User: Which surface of the target does this minibinder cover? The target is an antitoxin Xre/MbcA/ParS-like toxin-binding domain-containing protein from Dyella, possibly just one domain of it.

Target sequence: MGIFDETVASLAAVESLRDKARMEAFDLLENEANTLANMVMQALGTRERAASWMCLRQRRLEGKSAYEVLAEGDVDRVWDLMTGAGNDSY

Starting binder: NNPLEMLRTGSADRQFVEYLYRRFRRFRARYPRARASEYPPPFAGFSEEELAEIERLMRAALAAN

Predicted structure:
């Protein structure tokens, strides 16, 4: 039993809670914005990757996550990212 | 990610149709003489006839409320 065993266990527990929170958030997205959720799943290949992607900071969103941009009401920026629309196109 | 297919099958929710229509109208207001070949995503790759159908279907979906 190493001196870092409890540290590893504690960090794993935090990761498990974060994964659960991410999946619950994606459930809400599927219920409230089904087409967007489906597009993200299609782009990422799995529900788990899609759920994580929605939470990650995105360079193309100026360091914000997709959820943060949606919370600000700027939904079209997330749609643009998913459909491939560029700022210089519209 | 084919807006024509999604509109034809009814698989686009209202939020997505509203987004498509906002982008379509903005592009046409800014570039009223653009030909079909000049449309960017999400409307890239469609013929003049297909773009007309996309517009009709968006309007119909939004009017149905």
């Amino acid at each position: 039993m190493g001196i870092f065993d409890e540290t590893v266990a504690s960090l794993a527990a935090v990761e498990s809670l974060r994964d659960k929170a991410r999946m619950e958030a994606f459930d809400l997205l599927e219920n409230e914005a089904n087409t967007l959720a489906n597009m993200v799943m299609q782009a990422l290949g799995t529900r788990e990757r899609a759920a994580s992607w929605m939470c990650l900071r995105q360079r193309r969103l100026e360091g914000k996550s997709a959820y943060e941009v949606l919370a600000e009401g700027d939904v079209d920026r997330v749609w643009d990212l998913m459909t491939g629309a560029g700022n210089d196109s519209y | 990610n084919n807006p024509l297919e999604m509109l034809r099958t009814g698989s686009a929710d209202r939020q997505f149709v509203e987004y498509l229509y906002r982008r379509f109208r903005r592009f046409r207001a800014r570039y009223p003489r653009a030909r079909a070949s000049e449309y960017p995503p999400p409307f890239a790759g469609f013929s003049e006839e297909e773009l007309a159908e996309i517009e009709r279907l968006m309007r119909a979906a939004l009017a149905a409320n």

Advisor: It covers a mostly helical patch, with a largely nonpolar area around target Thr35, Met39, Trp79 and Thr83, an acidic edge at Asp76 and Asp80, and a loop ending at Tyr90. The binder meets it mainly with its second helix and flanking loops. Every structure and outcome here comes from computation, and none from measurement.

User: What does changing binder Tyr21 to Arg do?

Advisor: Tyr21, in the second helix, has no stable contact with the target. The predicted effect is positive, and this variant becomes the baseline. Arg21 makes no lasting contact either, and target Tyr90 loses its packing with binder Arg23 and its hydrogen bonds to the backbone of Pro40 and Pro41. The contacts do not explain the gain.

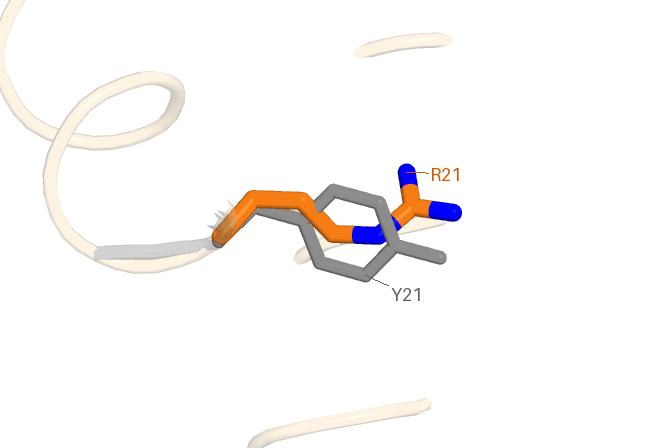
Tyr21 to Arg, with the old side chain gray and the new one orange; target residues, blue in close-ups, are too distant to appear here. Throughout, dashed lines are the polar contacts of just the one model drawn; a bond that most other predictions lack is treated as absent in the text.

User: What about Asn1 to Phe, Arg25 to Glu and Ser37 to Ala together?

Advisor: Asn1, at the binder's tip, grazes target Met39, Met82 and Thr83, while helical Arg25 and loop residue Ser37 have no regular partner. The variant ranks lower and is dropped. Phe1 rests against target Met39 and Thr83, but binder Gln15 loses its packing against target Ala33. No single mutation can be blamed.

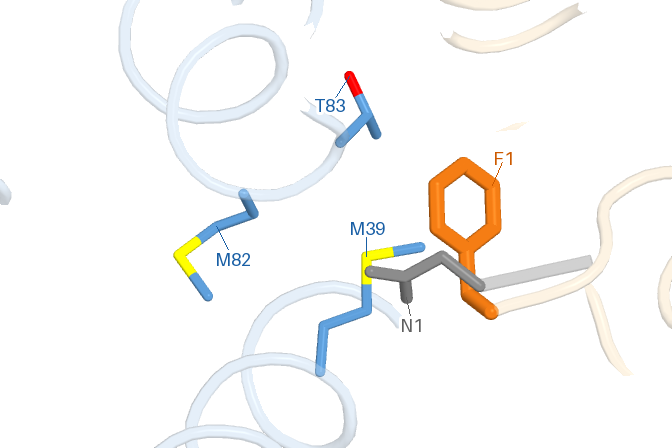
Asn1 to Phe beside target Met39, Met82 and Thr83.

User: And Ala12 to Val?

Advisor: Ala12, in the loop before the binder's second helix, only brushes target Thr35. The mutation is computed to be unfavorable. Valine does settle against Thr35, but binder Met6 comes away from target Met39, so the local gain may cost packing elsewhere.

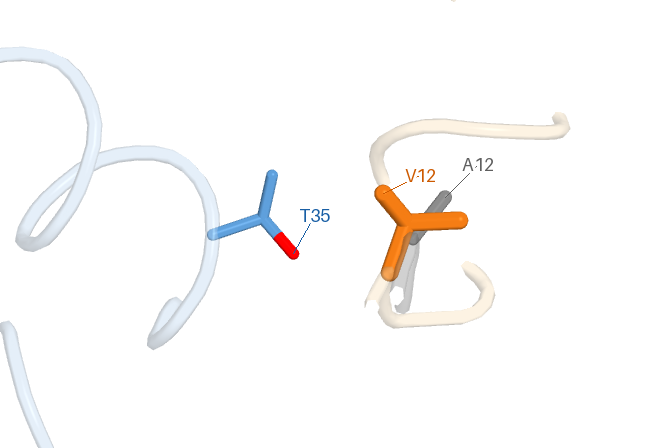
Ala12 to Val next to target Thr35.

User: What if Asn1 to Phe, Asn2 to Asp and Ala12 to Val are combined?

Advisor: Binder Asn1 and Ala12 touch the target lightly, and Asn2 has no consistent contact. The modelled interface deteriorates. Phe1 meets target Met39 and Thr83, Val12 meets target Thr35, and binder Arg23 regains target Tyr90. These added contacts leave the decline unexplained.

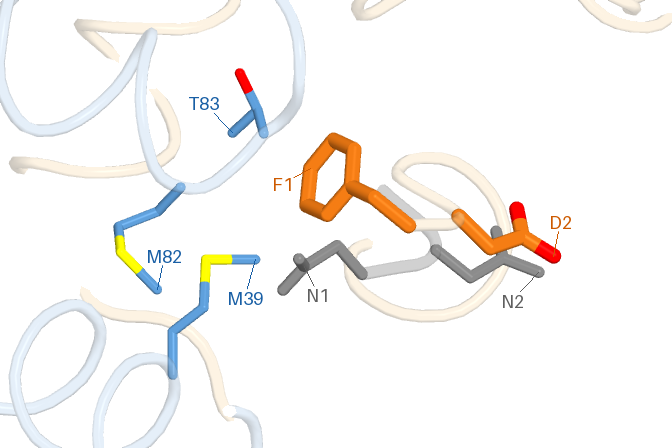
Asn1 to Phe and Asn2 to Asp, with target Met39, Met82 and Thr83.

User: How does Asn1 to Phe fare alone?

Advisor: In place of the asparagine that skims target Met39, Met82 and Thr83, phenylalanine gives a variant predicted to bind more weakly. The ring lies only against Thr83, and binder Gln15 again loses target Ala33. The new packing may be too limited to offset that shift.

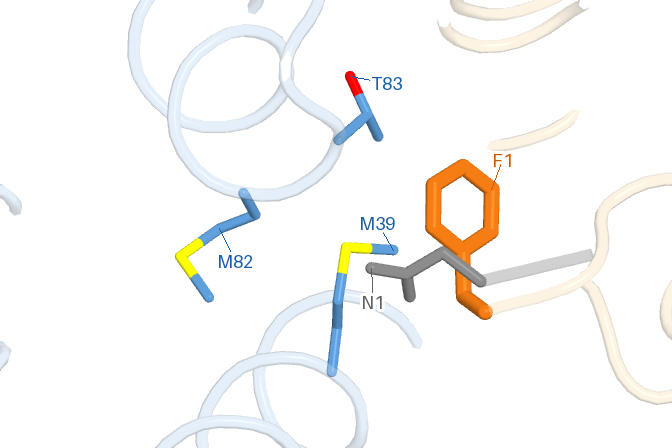
Asn1 to Phe near target Met39, Met82 and Thr83.

User: What happens with Phe16 to Ser?

Advisor: Phe16 reaches from the binder's second helix onto target Thr35, Met39 and Trp79. The predicted effect is strongly negative. No reliable bound arrangement emerges, probably because a small polar serine cannot cover the hydrophobic surface that the ring occupies.

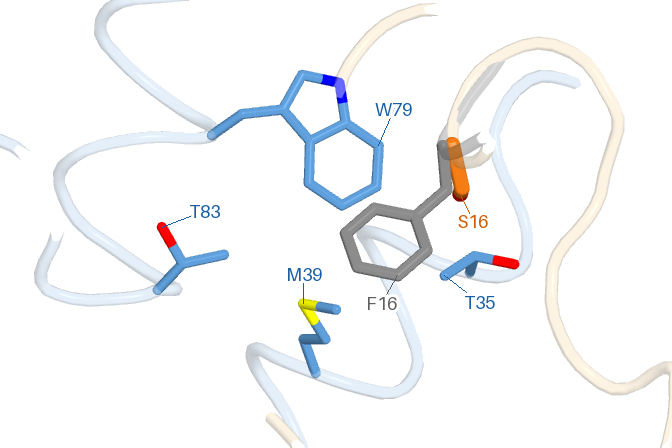
Phe16 to Ser, overlaid on the baseline pose, with target Thr35, Met39, Trp79 and Thr83.

User: How about Asn2 to Asp, Arg25 to Glu and Ala44 to Ser?

Advisor: None of these binder residues steadily engages the target. The variant ranks lower. The replacements form no steady contacts either, so direct interactions offer no explanation.

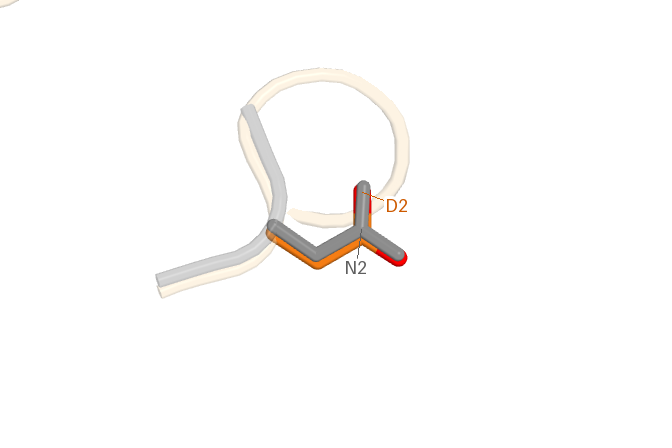
Asn2 to Asp, with no target residue near enough to draw.

User: And Asn2 to Asp by itself?

Advisor: Asn2 sits in the binder's opening loop without a target partner. The change is computed to be unfavorable. Asp2 finds no partner either. Extra negative charge might suit this acidic target poorly, but no contact demonstrates that.

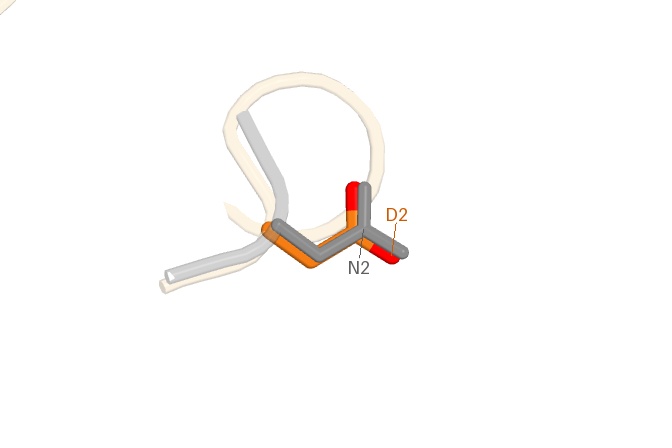
Asn2 to Asp, with no target residue in drawing range.

User: What comes of Phe16 to Ile, Arg23 to Pro and Arg26 to Lys?

Advisor: All lie in the binder's second helix. Phe16 covers the nonpolar patch, Arg23 forms salt bridges with target Asp76 and Asp80, and Arg26 grazes target Tyr90. The variant is predicted to bind far more weakly, and its placement is uncertain. Losing the ring, losing the salt bridges and putting proline into a helix could each contribute.

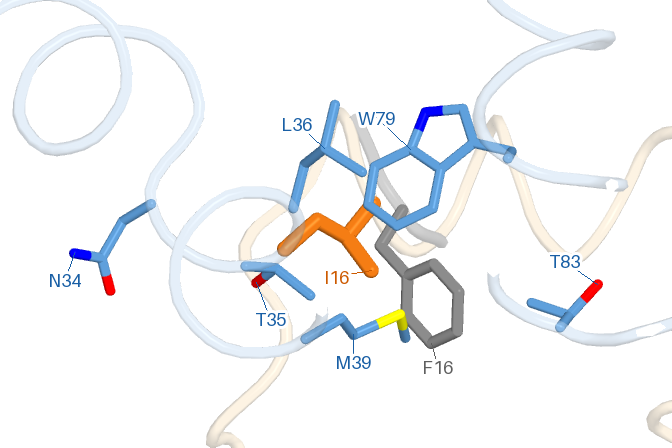
Phe16 to Ile, overlaid on the baseline pose, near target Thr35, Met39 and Trp79.

User: What does Pro42 to Trp do?

Advisor: Pro42, in a binder loop, sits against target Thr83. The modelled interface deteriorates sharply, leaving no dependable pose. Tryptophan may be too bulky here, and the loop may also need proline's rigidity.

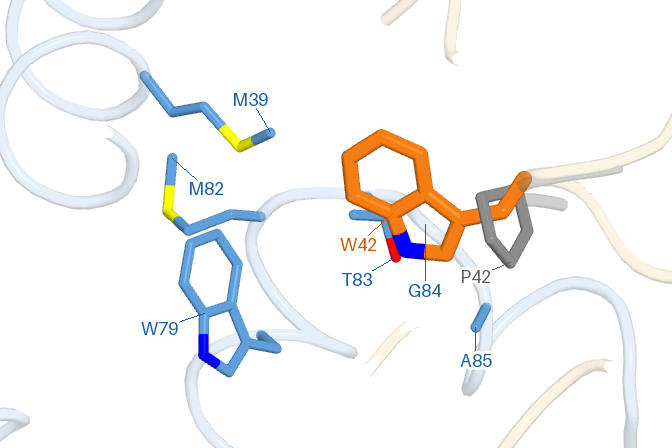
Pro42 to Trp, overlaid on the baseline pose, near target Met82, Thr83 and Gly84.

User: And Arg26 to Pro, Pro41 to Met and Pro42 to Ser?

Advisor: Binder Arg26 brushes target Tyr90, while the prolines lie against target Gly84 and Thr83, respectively. This variant ranks far lower and cannot be placed with confidence. Adding proline to a helix while removing it from a loop plausibly disturbs both, though the effects cannot be separated.

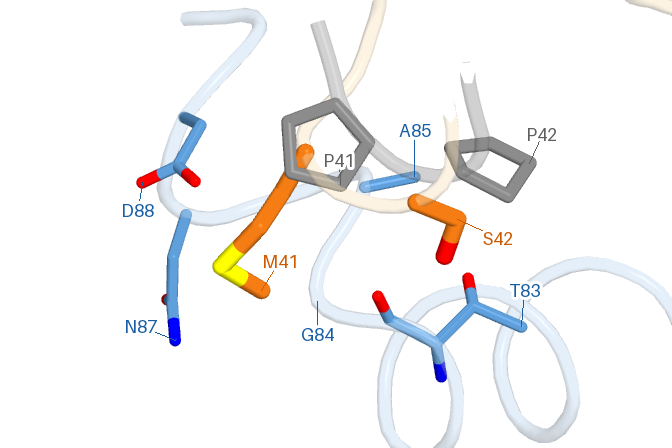
Pro41 to Met and Pro42 to Ser, overlaid on the baseline pose, near target Thr83, Gly84 and Ala85.

User: What about Gln15 to Met, Phe16 to Trp and Tyr19 to Phe?

Advisor: Binder Gln15 hydrogen bonds to the backbone of target Glu32 and touches Ala33, and Phe16 covers the nonpolar patch. Binder Tyr19 lies across target Asp76, Trp79, Asp80 and Thr83, hydrogen bonding to Asp80 and Thr83. The combination is computed to be highly unfavorable, with no trustworthy pose. Although these swaps look mild, they remove an amide and a hydroxyl and enlarge a central ring, any of which could matter.

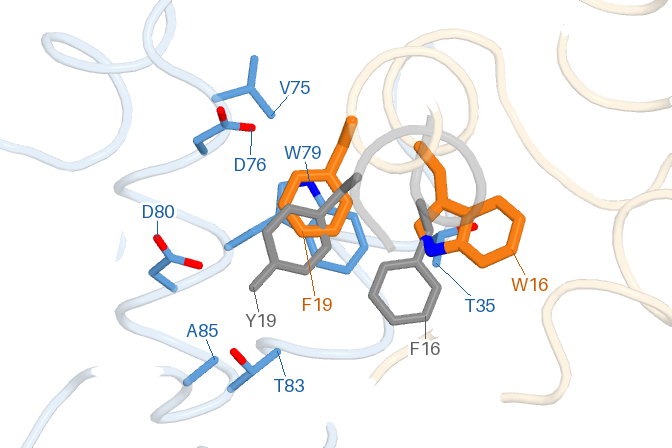
Tyr19 to Phe and Phe16 to Trp, with target Thr35, Trp79, Asp80 and Thr83.

User: How do Gln15 to Tyr, Tyr19 to Trp and Pro42 to Leu fare?

Advisor: The original binder residues span the site, from Gln15 at target Glu32 and Ala33 to Tyr19 and Pro42 at target Thr83. The predicted effect is strongly negative, and no clear binding mode remains. Each replacement is larger, so crowding is a plausible cause, as is losing the Tyr19 hydroxyl.

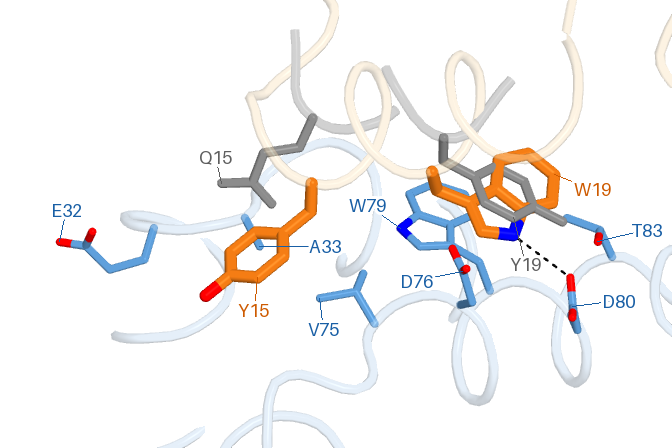
Tyr19 to Trp and Gln15 to Tyr, with target Glu32, Ala33, Trp79 and Asp80.

User: What follows from Asp13 to Val, Phe16 to Asn and Arg22 to Ile?

Advisor: Binder loop residue Asp13 hydrogen bonds to the backbone of target Asn34 and Thr35 and to the Thr35 side chain. Phe16 packs nearby, and binder Arg22 forms a salt bridge with target Asp76. The variant is predicted to bind much more weakly, without a settled pose. It probably suffers from putting nonpolar groups at polar contacts and a polar group on the hydrophobic patch.

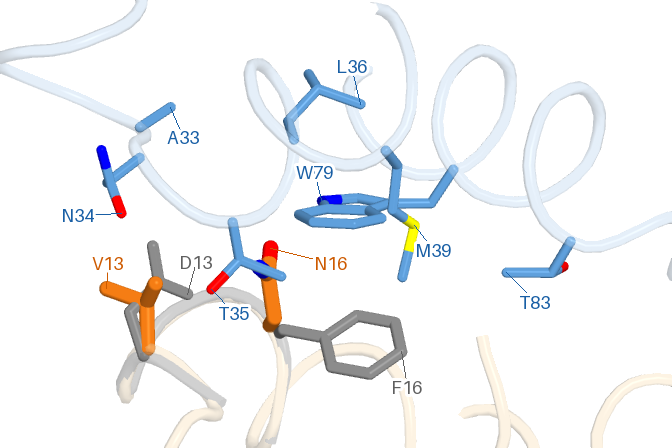
Phe16 to Asn and Asp13 to Val, overlaid on the baseline pose, near target Asn34, Thr35, Met39 and Trp79.

User: What about Asn1 to Phe, Ala12 to Val and Ser37 to Ala?

Advisor: In the baseline, which still carries only Tyr21 to Arg, Asn1 skims target Met39, Met82 and Thr83, Ala12 brushes target Thr35, and Ser37 has no partner. The modelled interface improves, and this becomes the baseline.

Phe1 lies against target Met39 and Thr83, Val12 against target Thr35, and Ala37 stays unengaged. Binder Gln15 leaves target Glu32 and Ala33 to pack against Val75 and hydrogen bond to Trp79, while binder Phe16 loses target Met39. Since Phe1 and Val12 each rank lower alone, the benefit seems to depend on the combination, perhaps through the repositioned Gln15.

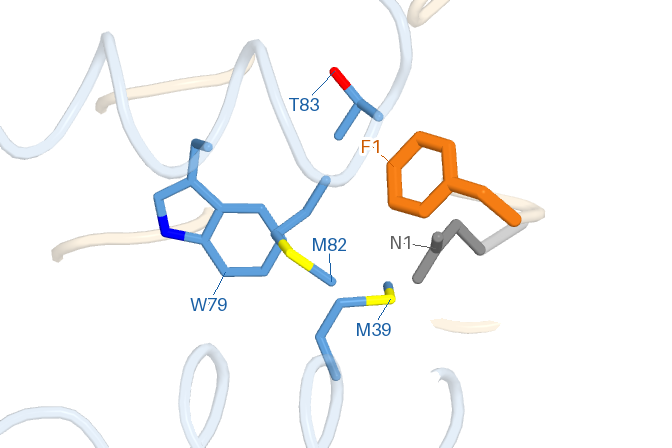
Asn1 to Phe among target Met39, Trp79, Met82 and Thr83.

User: And Arg25 to Glu, Phe46 to Leu and Glu48 to Asp?

Advisor: These sit in the binder's second helix, a loop and its third helix, all without stable target contacts. The variant ranks higher and is carried forward as the baseline. The new residues stay unengaged too, so the contacts cannot say why. Glu25 also appears in lower-ranking combinations, which leaves its own effect unknown.

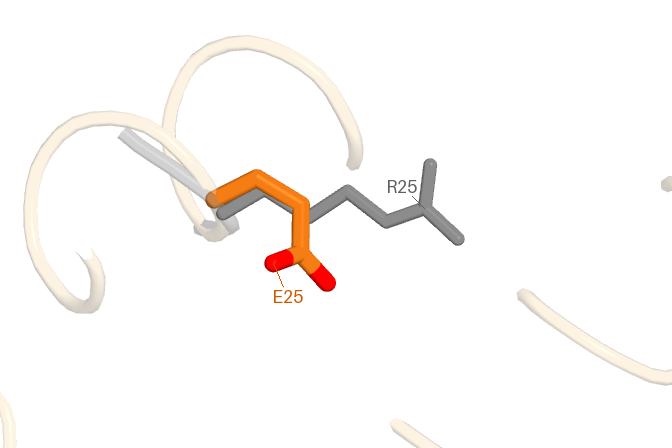
Arg25 to Glu, with no target residue close enough to show.

User: What happens with Asp13 to Gln, Arg26 to Phe and Pro40 to Tyr?

Advisor: Binder Asp13 hydrogen bonds to target Asn34 and Thr35. Arg26 grazes target Tyr90, which binder Pro40 holds through packing and a backbone hydrogen bond. The set is computed to be very unfavorable.

Gln13 keeps backbone bonds to target Asn34 and Thr35 and reaches Glu32 and Ala33, but loses the bond to the Thr35 side chain. Phe26 has no steady partner, and Tyr40 rests on target Ala85 instead of Tyr90. Binder Gln15 also loses target Val75 and Trp79, and Tyr19 its packing on target Thr83, suggesting that new peripheral contacts come at the expense of central ones.

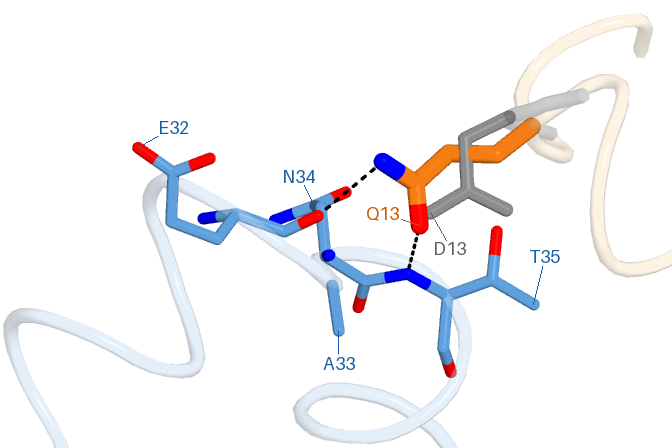
Asp13 to Gln beside target Glu32, Ala33, Asn34 and Thr35.

User: How about Phe1 to Tyr, Asp13 to His and Tyr19 to Lys?

Advisor: Binder Phe1 covers target Met39 and Thr83, Asp13 bonds to target Asn34 and Thr35, and Tyr19 lies along the target helix bearing Trp79 and Asp80. The variant ranks far lower, with no convincing pose. Lysine might complement the nearby acids, but it probably cannot replace tyrosine's ring and hydroxyl. The other mutations may share the blame.

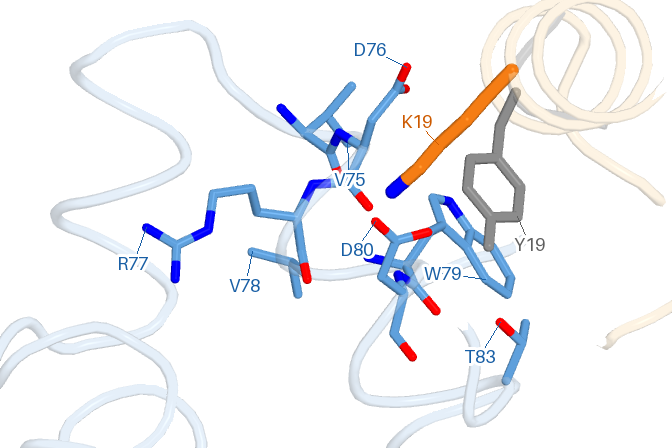
Tyr19 to Lys, overlaid on the baseline pose, near target Asp76, Trp79, Asp80 and Thr83.

User: And Phe1 to Gln?

Advisor: This removes the binder ring resting on target Met39 and Thr83. The modelled interface deteriorates greatly. Gln1 hydrogen bonds to target Gln42, binder Gln15 returns from target Val75 and Trp79 to Glu32, and binder Pro41 loses target Ala85. In this background, Phe1 appears to support the wider arrangement, even though it is unfavorable when added alone to the earlier baseline.

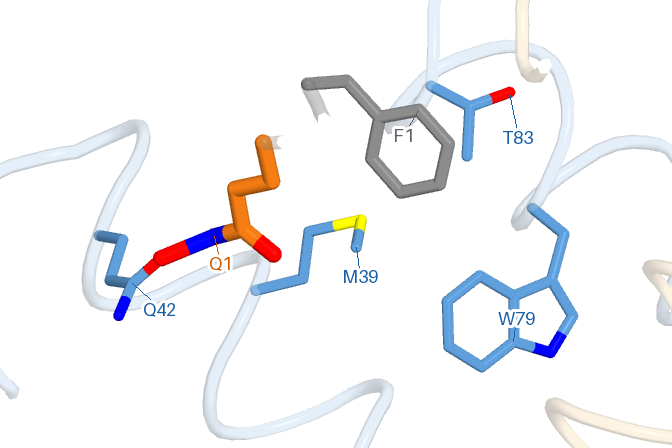
Phe1 to Gln with target Met39, Gln42, Trp79 and Thr83.

User: Which design ranks highest overall?

Advisor: The one combining Asn1 to Phe, Ala12 to Val, Tyr21 to Arg, Arg25 to Glu, Ser37 to Ala, Phe46 to Leu and Glu48 to Asp. It is predicted to bind far more tightly than the starting binder, with a confidently modelled interface.

Final binder: FNPLEMLRTGSVDRQFVEYLRRRFERFRARYPRARAAEYPPPFAGLSDEELAEIERLMRAALAAN

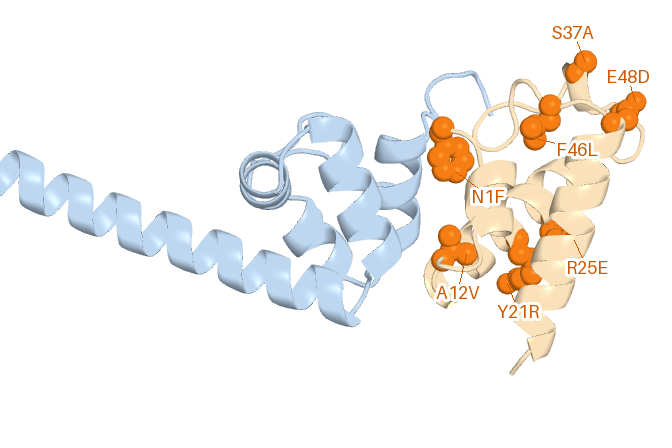
The final complex, with the target pale blue, the binder pale orange and side chains that differ from the start as orange spheres.

User: What does this target want from a binder?

Advisor: The predictions favor an aromatic core, with binder Phe16 against target Thr35 and Trp79, and Tyr19 supplying both packing and hydrogen bonds to target Asp80 and Thr83. Around it they favor a short hydrogen-bonding side chain, Asp13, at target Asn34 and Thr35, positive Arg22 and Arg23 facing the target's acidic edge, and compact Pro40, Pro41 and Pro42 along the target stretch from Thr83 to Tyr90. Of these, only Phe16 and Pro42 are tested singly; the others rest on contacts and combined mutations.

Hydrophobic Phe1 on target Met39 and Thr83 and Val12 on target Thr35 are favored in combination with Ala37, with binder Gln15 turned toward target Val75 and Trp79. The predictions disfavor a small polar residue at binder position 16, a bulky one at 42, and glutamine at 1 once that arrangement forms. Proline in the second helix and replacements for Asp13 or Tyr19 also look risky, and extra contacts alone do not ensure a better modelled interface.